# Nanobody substitutions against Peptidase M15 from Synergistaceae

Target, Peptidase M15: MRLNDFQITPNFNLREFQCPCCHAVVLHRRLAAAMQRLRGLCACPLVVTSGYRCAPHNAAVGGAANSFHRRGLAADVAVPAGSQSLFREMAKEAGFARTIAYPERSFVHLEVSDE

Starting nanobody, numbered sequentially along the chain: QVQLQESGGGVVGPGGSLRLACAFSGRTSSILVVAWFRQTPGEERDFVAAINWSGSSTSYGDFVEGRFTITRDNAKNTVNLQMNFLKPEDTADYYCAAIAYDSSDLLEVYWGQGTQVTVSS

In silico complex, binder last:
Amino acid sequence: MRLNDFQITPNFNLREFQCPCCHAVVLHRRLAAAMQRLRGLCACPLVVTSGYRCAPHNAAVGGAANSFHRRGLAADVAVPAGSQSLFREMAKEAGFARTIAYPERSFVHLEVSDE
Amino acid sequence: QVQLQESGGGVVGPGGSLRLACAFSGRTSSILVVAWFRQTPGEERDFVAAINWSGSSTSYGDFVEGRFTITRDNAKNTVNLQMNFLKPEDTADYYCAAIAYDSSDLLEVYWGQGTQVTVSS
């Protein structure tokens, strides 16, 4: 059993949001709730490719110093390029405040508000 | 600002029973999940059991095989681990943990101090 191996919503384990370099995790309640709503709307598993990033990891991957990934307010989800437009509509319905499509890298970046 | 205190550890013979309790105080309304882990010296913590705060969902580690039961006691504000048919392999420090949102709505894991269970032949 790993340190972060806890189901925190019906479909998401805390481990899915941990930083890959140090295994630390920061997760905001709004992000967890929005992810669970999005999972319900999509009716298929979601693969979180990036959640929390510690400061060294965020810098190493080229993230902005004020990235919402550093605050537990953002997640990247694997989505094939052809599905990203519909996925982003579902994300808005789930309550994400901002989405950014990356069709060439097959993921969508999702943010909840910090308010 | 969730505080945890374990109790109920001790020494028991093989086949015996113990009941561990984890008492919660502070911001208990923010708790999502409570779990028990155990640890022997030099090893990683092993998952024993978990219960969500409503008490509607439980899970157990494979080695438990029906011998332990996790329950929530709303009146005492505790989560209990009933351990039956204890084996020497169950000897360990037992820790409760709570997964809860802190005052900034950030998820944190809170650990107790641990309670020793010794099963001696």

All structures and outcomes here are computed predictions, and none has been tested in the lab.

## Round 1: S104->Y

The nanobody's S104, in CDR3, only grazes target H28. With tyrosine in its place, predicted affinity is essentially unchanged, so the starting design remains the parent sequence. The ring makes the same marginal contact and probably has no target surface within reach to bury.

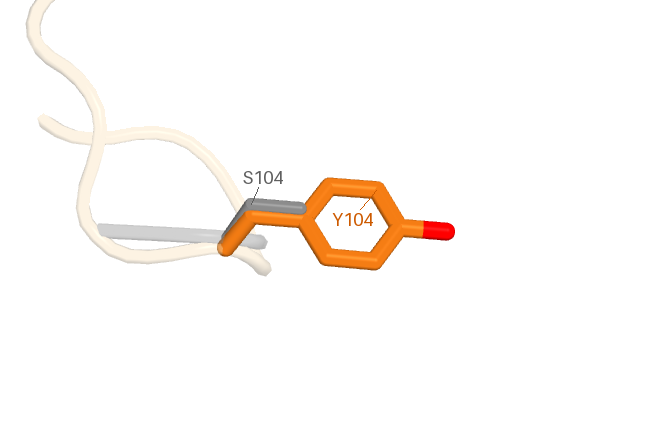
S104->Y, with the old side chain in gray and the new one in orange; target residues are blue in these close-ups, but none is near enough to appear here. Only one of the repeated predictions is pictured each time, with dashes for its possible hydrogen bonds; the discussion ignores those that don't recur across predictions.

## Round 2: Y101->W

Y101, also in CDR3, rests against target R29. Predicted affinity is higher with tryptophan, and W101 goes into the parent sequence.

The indole keeps the R29 contact and also reaches target L27, H28 and A32, covering the spot where a loop runs into a helix. A broad aromatic face suits both nonpolar side chains and arginine's long stem and flat tip, so the extra coverage likely explains the gain.

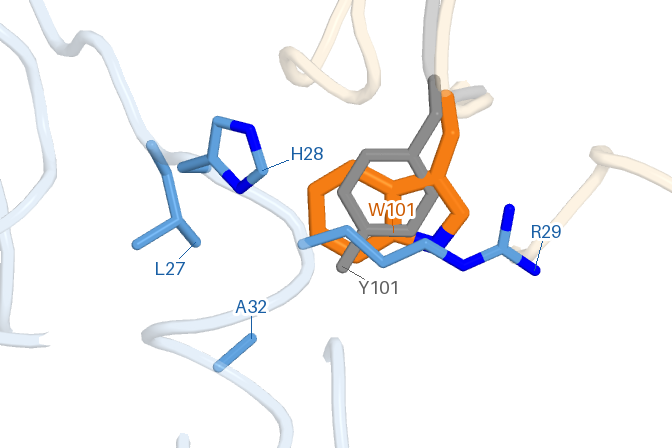
Y101->W beside target L27, H28, R29 and A32.

## Round 3: D105->G

CDR3 residue D105 lies against target H28 and R29, holding R29 through both a salt bridge and a backbone-to-backbone hydrogen bond. Replacing it with glycine leaves predicted affinity about where it was, and the parent sequence keeps D105.

Only the backbone bond survives, and elsewhere the nanobody's A50 loses touch with target F6. The salt bridge may be worth less than it looks, as often happens when charges must give up water to pair.

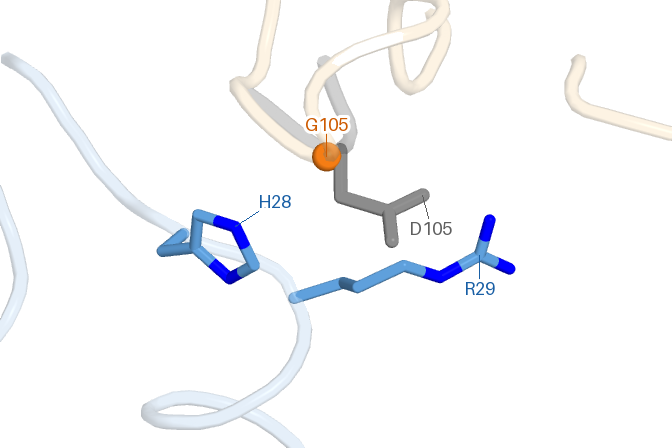
D105->G with target H28 and R29.

## Round 4: I99->Q

I99, at the start of CDR3, sits against target F6. Glutamine makes no real difference to predicted affinity and is not adopted in this round. It maintains the F6 contact and adds a hydrogen bond to the backbone of target L3, which may just offset the cost of putting a polar amide beside a hydrophobic ring.

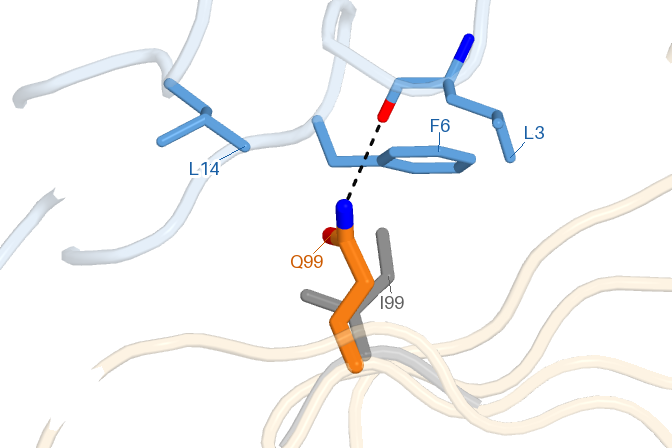
I99->Q near target L3, F6 and L14.

## Round 5: S104->Q and D105->M

In the nanobody, S104 brushes target H28, while D105 contacts H28 and forms the salt bridge and backbone bond with R29. Predicted affinity is lower for this pair, so both substitutions are dropped.

Q104 remains peripheral. M105 retains the side-chain contacts and backbone bond but cannot form a salt bridge. Glycine lost that bridge without harm, so charge alone is a poor explanation. Methionine's bulk may be awkward here, though its effect cannot be separated from that of Q104.

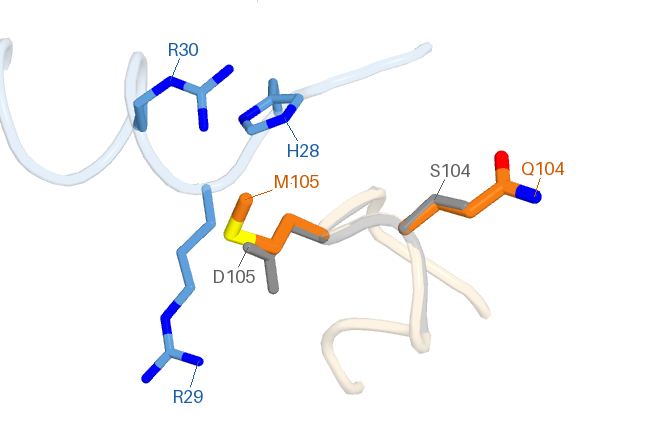
S104->Q and D105->M alongside target H28, R29 and R30.

## Round 6: W101->E

The nanobody's W101 spreads across target L27, H28, R29 and A32. With glutamate, predicted affinity is far lower, and the tryptophan stays.

The complex is too uncertain for new contacts to be read from it. Glutamate could in principle pair with R29, but this patch seems to need a ring's broad surface, which a small charged group cannot supply.

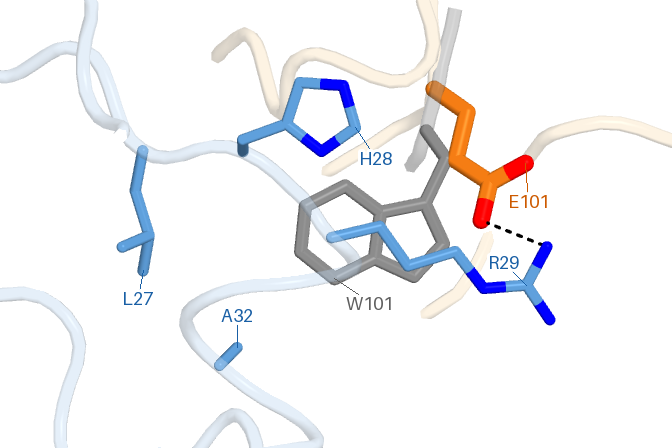
W101->E with target L27, H28, R29 and A32.

## Round 7: A50->W

A50, in CDR2, touches target F6. Enlarging it to tryptophan lowers predicted affinity, and the substitution is discarded. W50 still contacts F6 but finds no additional partner. The contacts do not explain the decline, although a large ring may crowd the space F6 occupies.

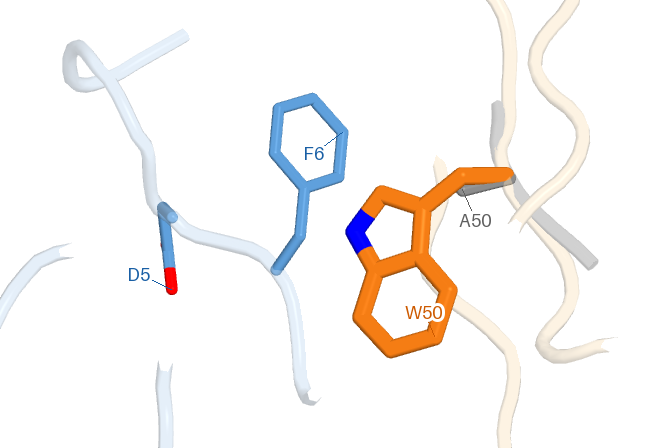
A50->W next to target D5 and F6.

## Round 8: L107->P

CDR3 residue L107 leans on target L14 and shares a backbone hydrogen bond with target L27. Proline gives a much lower predicted affinity and is rejected.

No reliable binding arrangement emerges for this variant. Proline lacks a backbone NH, restricts the loop's shape and reaches less far than leucine, so it plausibly disrupts both the backbone pairing and the hydrophobic contact.

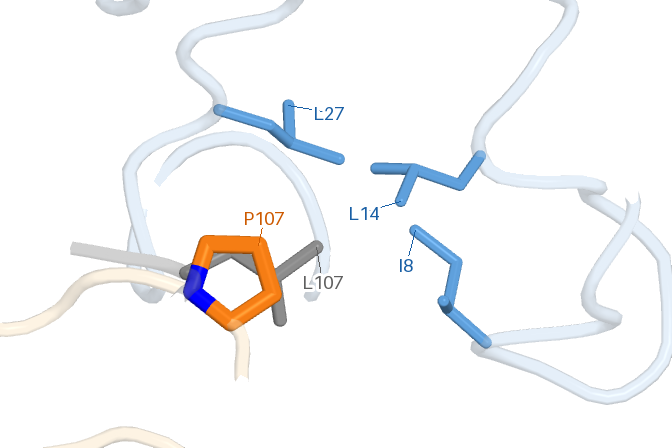
L107->P with target I8, L14 and L27.

## Round 9: S104->R

The substitution again falls on the nanobody's S104, at the fringe of target H28. Predicted affinity holds steady with arginine, and serine is retained. R104 hardly meets H28 either. Since an aromatic ring and a positive charge are both tolerated, this side chain probably points into solvent.

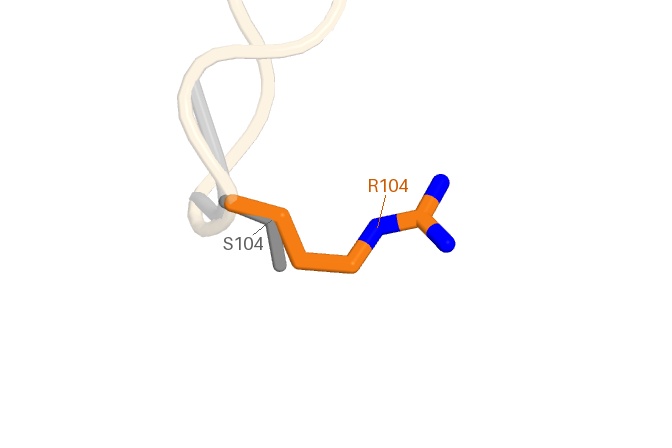
S104->R, with no target residue close enough to be shown.

## Round 10: V109->R

V109, late in CDR3, makes a nonpolar contact with target L3. Arginine raises predicted affinity, and the parent sequence now carries W101 and R109.

R109 still lies against L3 and adds hydrogen bonds to the L3 backbone and to target N4, while the nanobody's A50 slips away from target F6. Arginine appears well matched to this loop, with a stem that can cover the leucine and a tip that can donate hydrogen bonds.

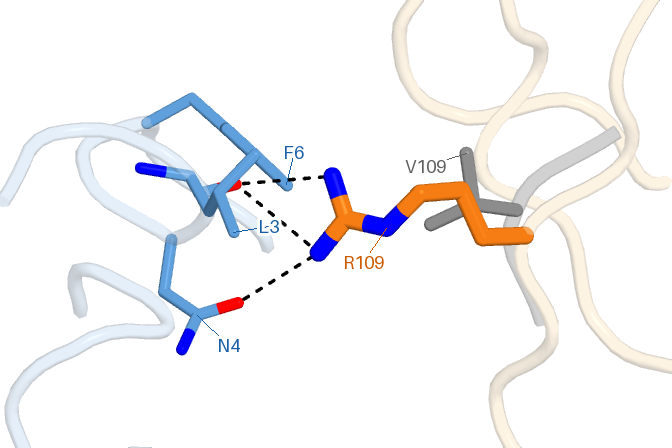
V109->R beside target L3, N4 and F6.

## Round 11: W101->Y and R109->K

The nanobody's W101 covers target L27, H28, R29 and A32, and its R109 engages L3 and N4. Together, these substitutions leave predicted affinity roughly level, so the parent sequence is unchanged.

K109 reproduces arginine's contacts, including both hydrogen bonds. Y101 touches only R29, while the nanobody's A35, F37 and F47 gain contact with target F6. Those gains may compensate for the smaller ring, but the individual effects are unresolved.

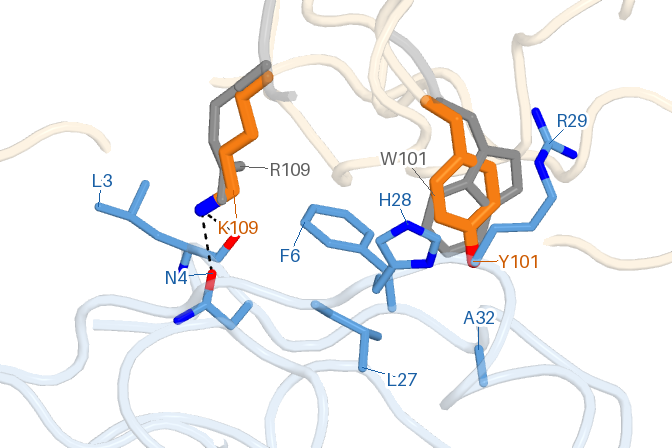
W101->Y and R109->K with target L3, N4, F6, L27, H28, R29 and A32.

## Round 12: D105->G

This substitution returns in a nanobody that now has R109, with D105 still contacting target H28 and bonding to R29. Once more predicted affinity scarcely moves, and aspartate stays.

G105 preserves just the backbone bond to R29, and this time the nanobody's A35 and A50 pick up target F6. Similar results in two backgrounds suggest that the aspartate side chain is dispensable.

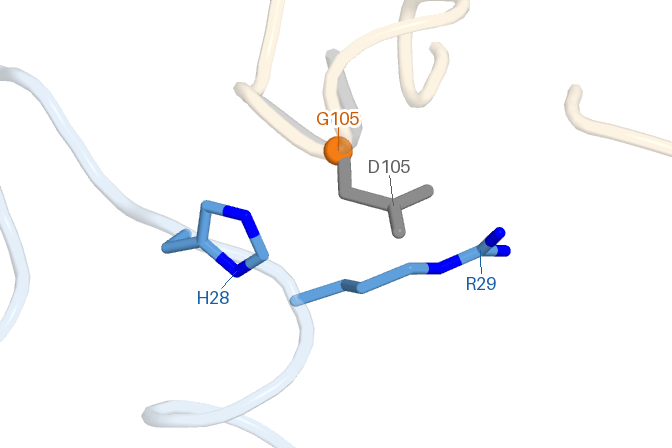
D105->G in the R109 background, with target H28 and R29.

## Round 13: L32->A and I99->Q

The nanobody's L32, in CDR1, rests on target I8, and its I99 on target F6. Predicted affinity is higher for the combination, and both substitutions join the parent sequence.

The new A32 only skims I8, but the nanobody's V33 and L107 now reach that residue, and its F47 meets F6. Q99 keeps the F6 contact, without the hydrogen bond seen in round 4. Trimming the leucine may let neighboring side chains settle closer. I99->Q alone was neutral in an earlier background, but L32->A has not been tested alone, so the gain belongs to the pair.

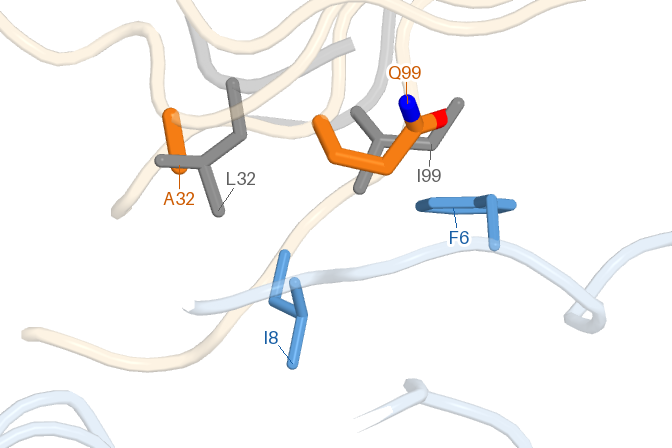
L32->A and I99->Q near target F6 and I8.

## Round 14: A32->V and L106->R

The nanobody's A32 is at the edge of target I8, and L106 in CDR3 lies against target H28. This pair lowers predicted affinity, and neither substitution is kept.

R106 shifts to target V26 and brings its positive charge near target R71. V32 makes fuller contact with I8, but the nanobody's V33 and L107 lose theirs, and at target F6 its Q99 drops away as A35 comes in. Charge repulsion, renewed crowding around I8, or both could be responsible.

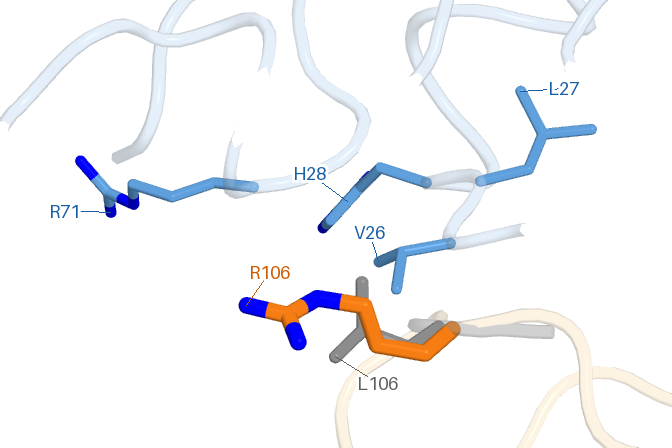
L106->R with target V26, L27, H28 and R71.

## Round 15: D105->T

The nanobody's D105 has its usual contacts with target H28 and R29, and in this parent sequence neighboring S104 makes a backbone hydrogen bond to H28. With threonine at 105, predicted affinity is far lower, so D105 remains.

T105 keeps the backbone bond to R29 and gains a hydrogen bond to H28, but the salt bridge, the side-chain contact with R29 and the S104 bond all disappear. Given glycine's neutral results, a likelier cause than lost charge is that threonine, branched right beside the backbone, distorts the loop.

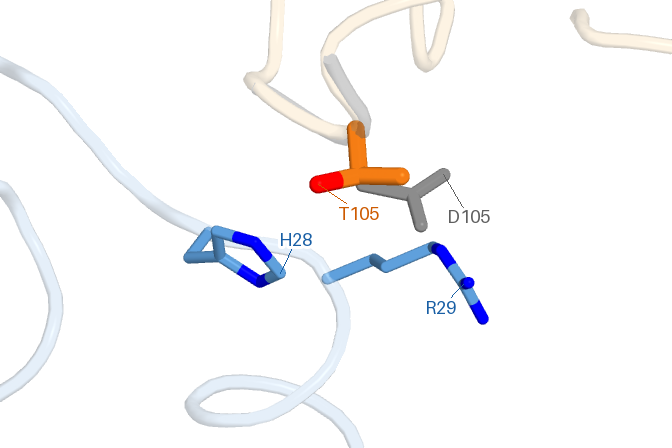
D105->T beside target H28 and R29.

## Round 16: S104->F and D105->T

Here the nanobody's S104, hydrogen-bonded to target H28, changes together with D105, which contacts H28 and R29. Predicted affinity is again much lower, and the parent sequence stands.

The model cannot place this nanobody with confidence. T105 was already damaging alone and is the likely main cause, with phenylalanine offering no rescue.

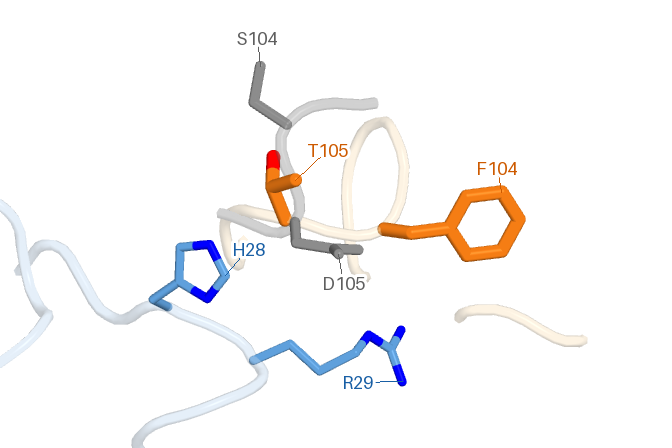
S104->F and D105->T with target H28 and R29.

## Round 17: L106->Y

The nanobody's L106 contacts target H28. Tyrosine yields about the same predicted affinity, so leucine is retained.

Y106 extends across target V26, L27 and H28 and hydrogen-bonds to the backbone of target R71. There is evidently room for a large neutral residue, but the contacts do not reveal why the added interactions bring no benefit.

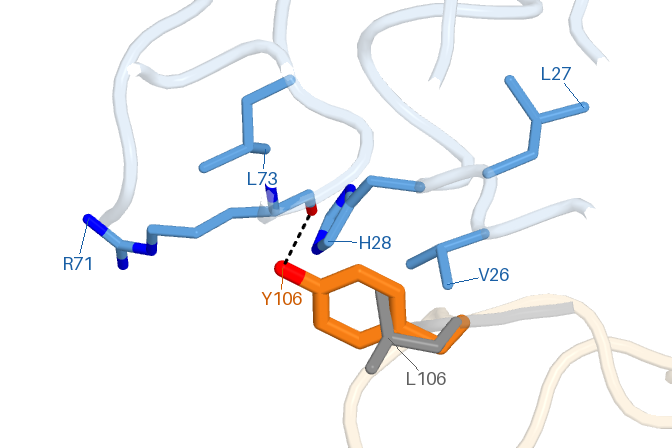
L106->Y among target V26, L27, H28, R71 and L73.

## Round 18: W101->Y and R109->W

The nanobody's W101 spans target L27, H28, R29 and A32, while its R109 lies along L3 and hydrogen-bonds to the L3 backbone and N4. Predicted affinity is far lower with both replaced, and the pair is rejected.

Y101 again reaches only R29. W109 keeps the L3 interactions and touches target F6 but loses the N4 bond. The nanobody's Q99, L107 and W111 lose their contacts with target F6, I8 and L3, respectively, while its A32 meets I8 and its R27 approaches the like-charged target R29. Y101 was tolerated alongside K109 in an earlier background, which casts suspicion on the bulky W109 without isolating it.

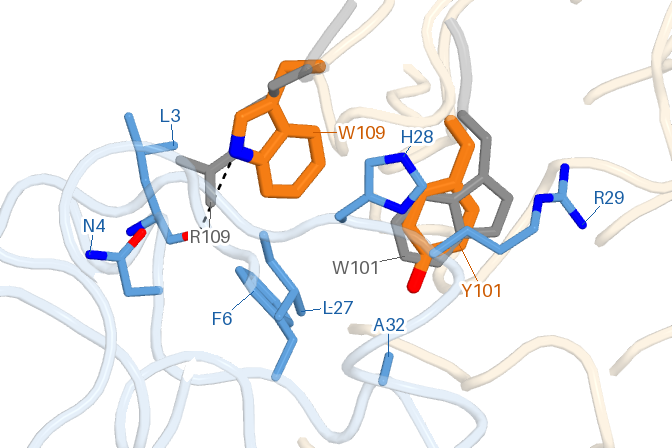
W101->Y and R109->W with target L3, N4, F6, L27, H28, R29 and A32.

## What the predictions favor

The best design overall is the parent sequence from round 13, carrying L32->A, I99->Q, Y101->W and V109->R. Its predicted affinity is far higher than that of the starting nanobody, and its interface is modelled with confidence.

Final nanobody: QVQLQESGGGVVGPGGSLRLACAFSGRTSSIAVVAWFRQTPGEERDFVAAINWSGSSTSYGDFVEGRFTITRDNAKNTVNLQMNFLKPEDTADYYCAAQAWDSSDLLERYWGQGTQVTVSS

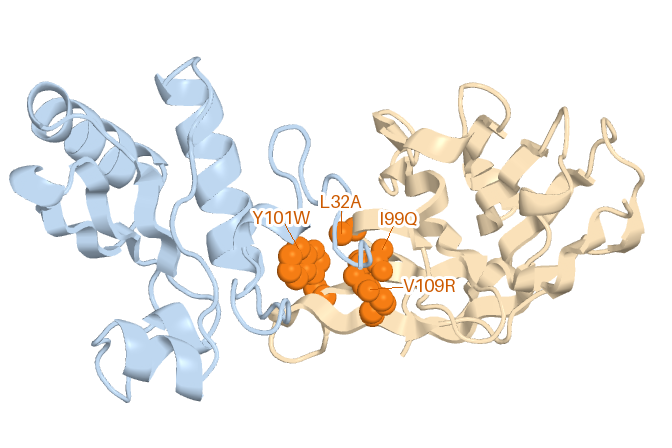
The whole final complex, with the target in pale blue, the nanobody in pale orange and the side chains that differ from the start as orange spheres.

Along target L27 to A32, the predictions favor a broad aromatic at nanobody position 101, preferably tryptophan, and CDR3 backbone bonds from 105 and 107 to target R29 and L27. Leucine suits 107, where it reaches target I8, L14 and L27. Position 105 accepts aspartate or glycine, 106 accepts leucine or tyrosine, and 104 tolerates varied side chains with little gain.

Near the target's N-terminus, the predictions favor a long hydrogen-bond donor at nanobody position 109, arginine or possibly lysine, to engage target L3 and N4. The nanobody's V33, F37, F47, A50, Q99 and W111 supply a largely nonpolar surface for target L3, F6 and I8, and a small residue at nanobody position 32 is favored in combination with Q99.

The nanobody substitutions to avoid, on these predictions, are glutamate at 101, threonine at 105, proline at 107 and tryptophan at 50. Methionine at 105, arginine at 106, valine at 32 and tryptophan at 109 also warrant caution, though each appears only in a pair with lower predicted affinity.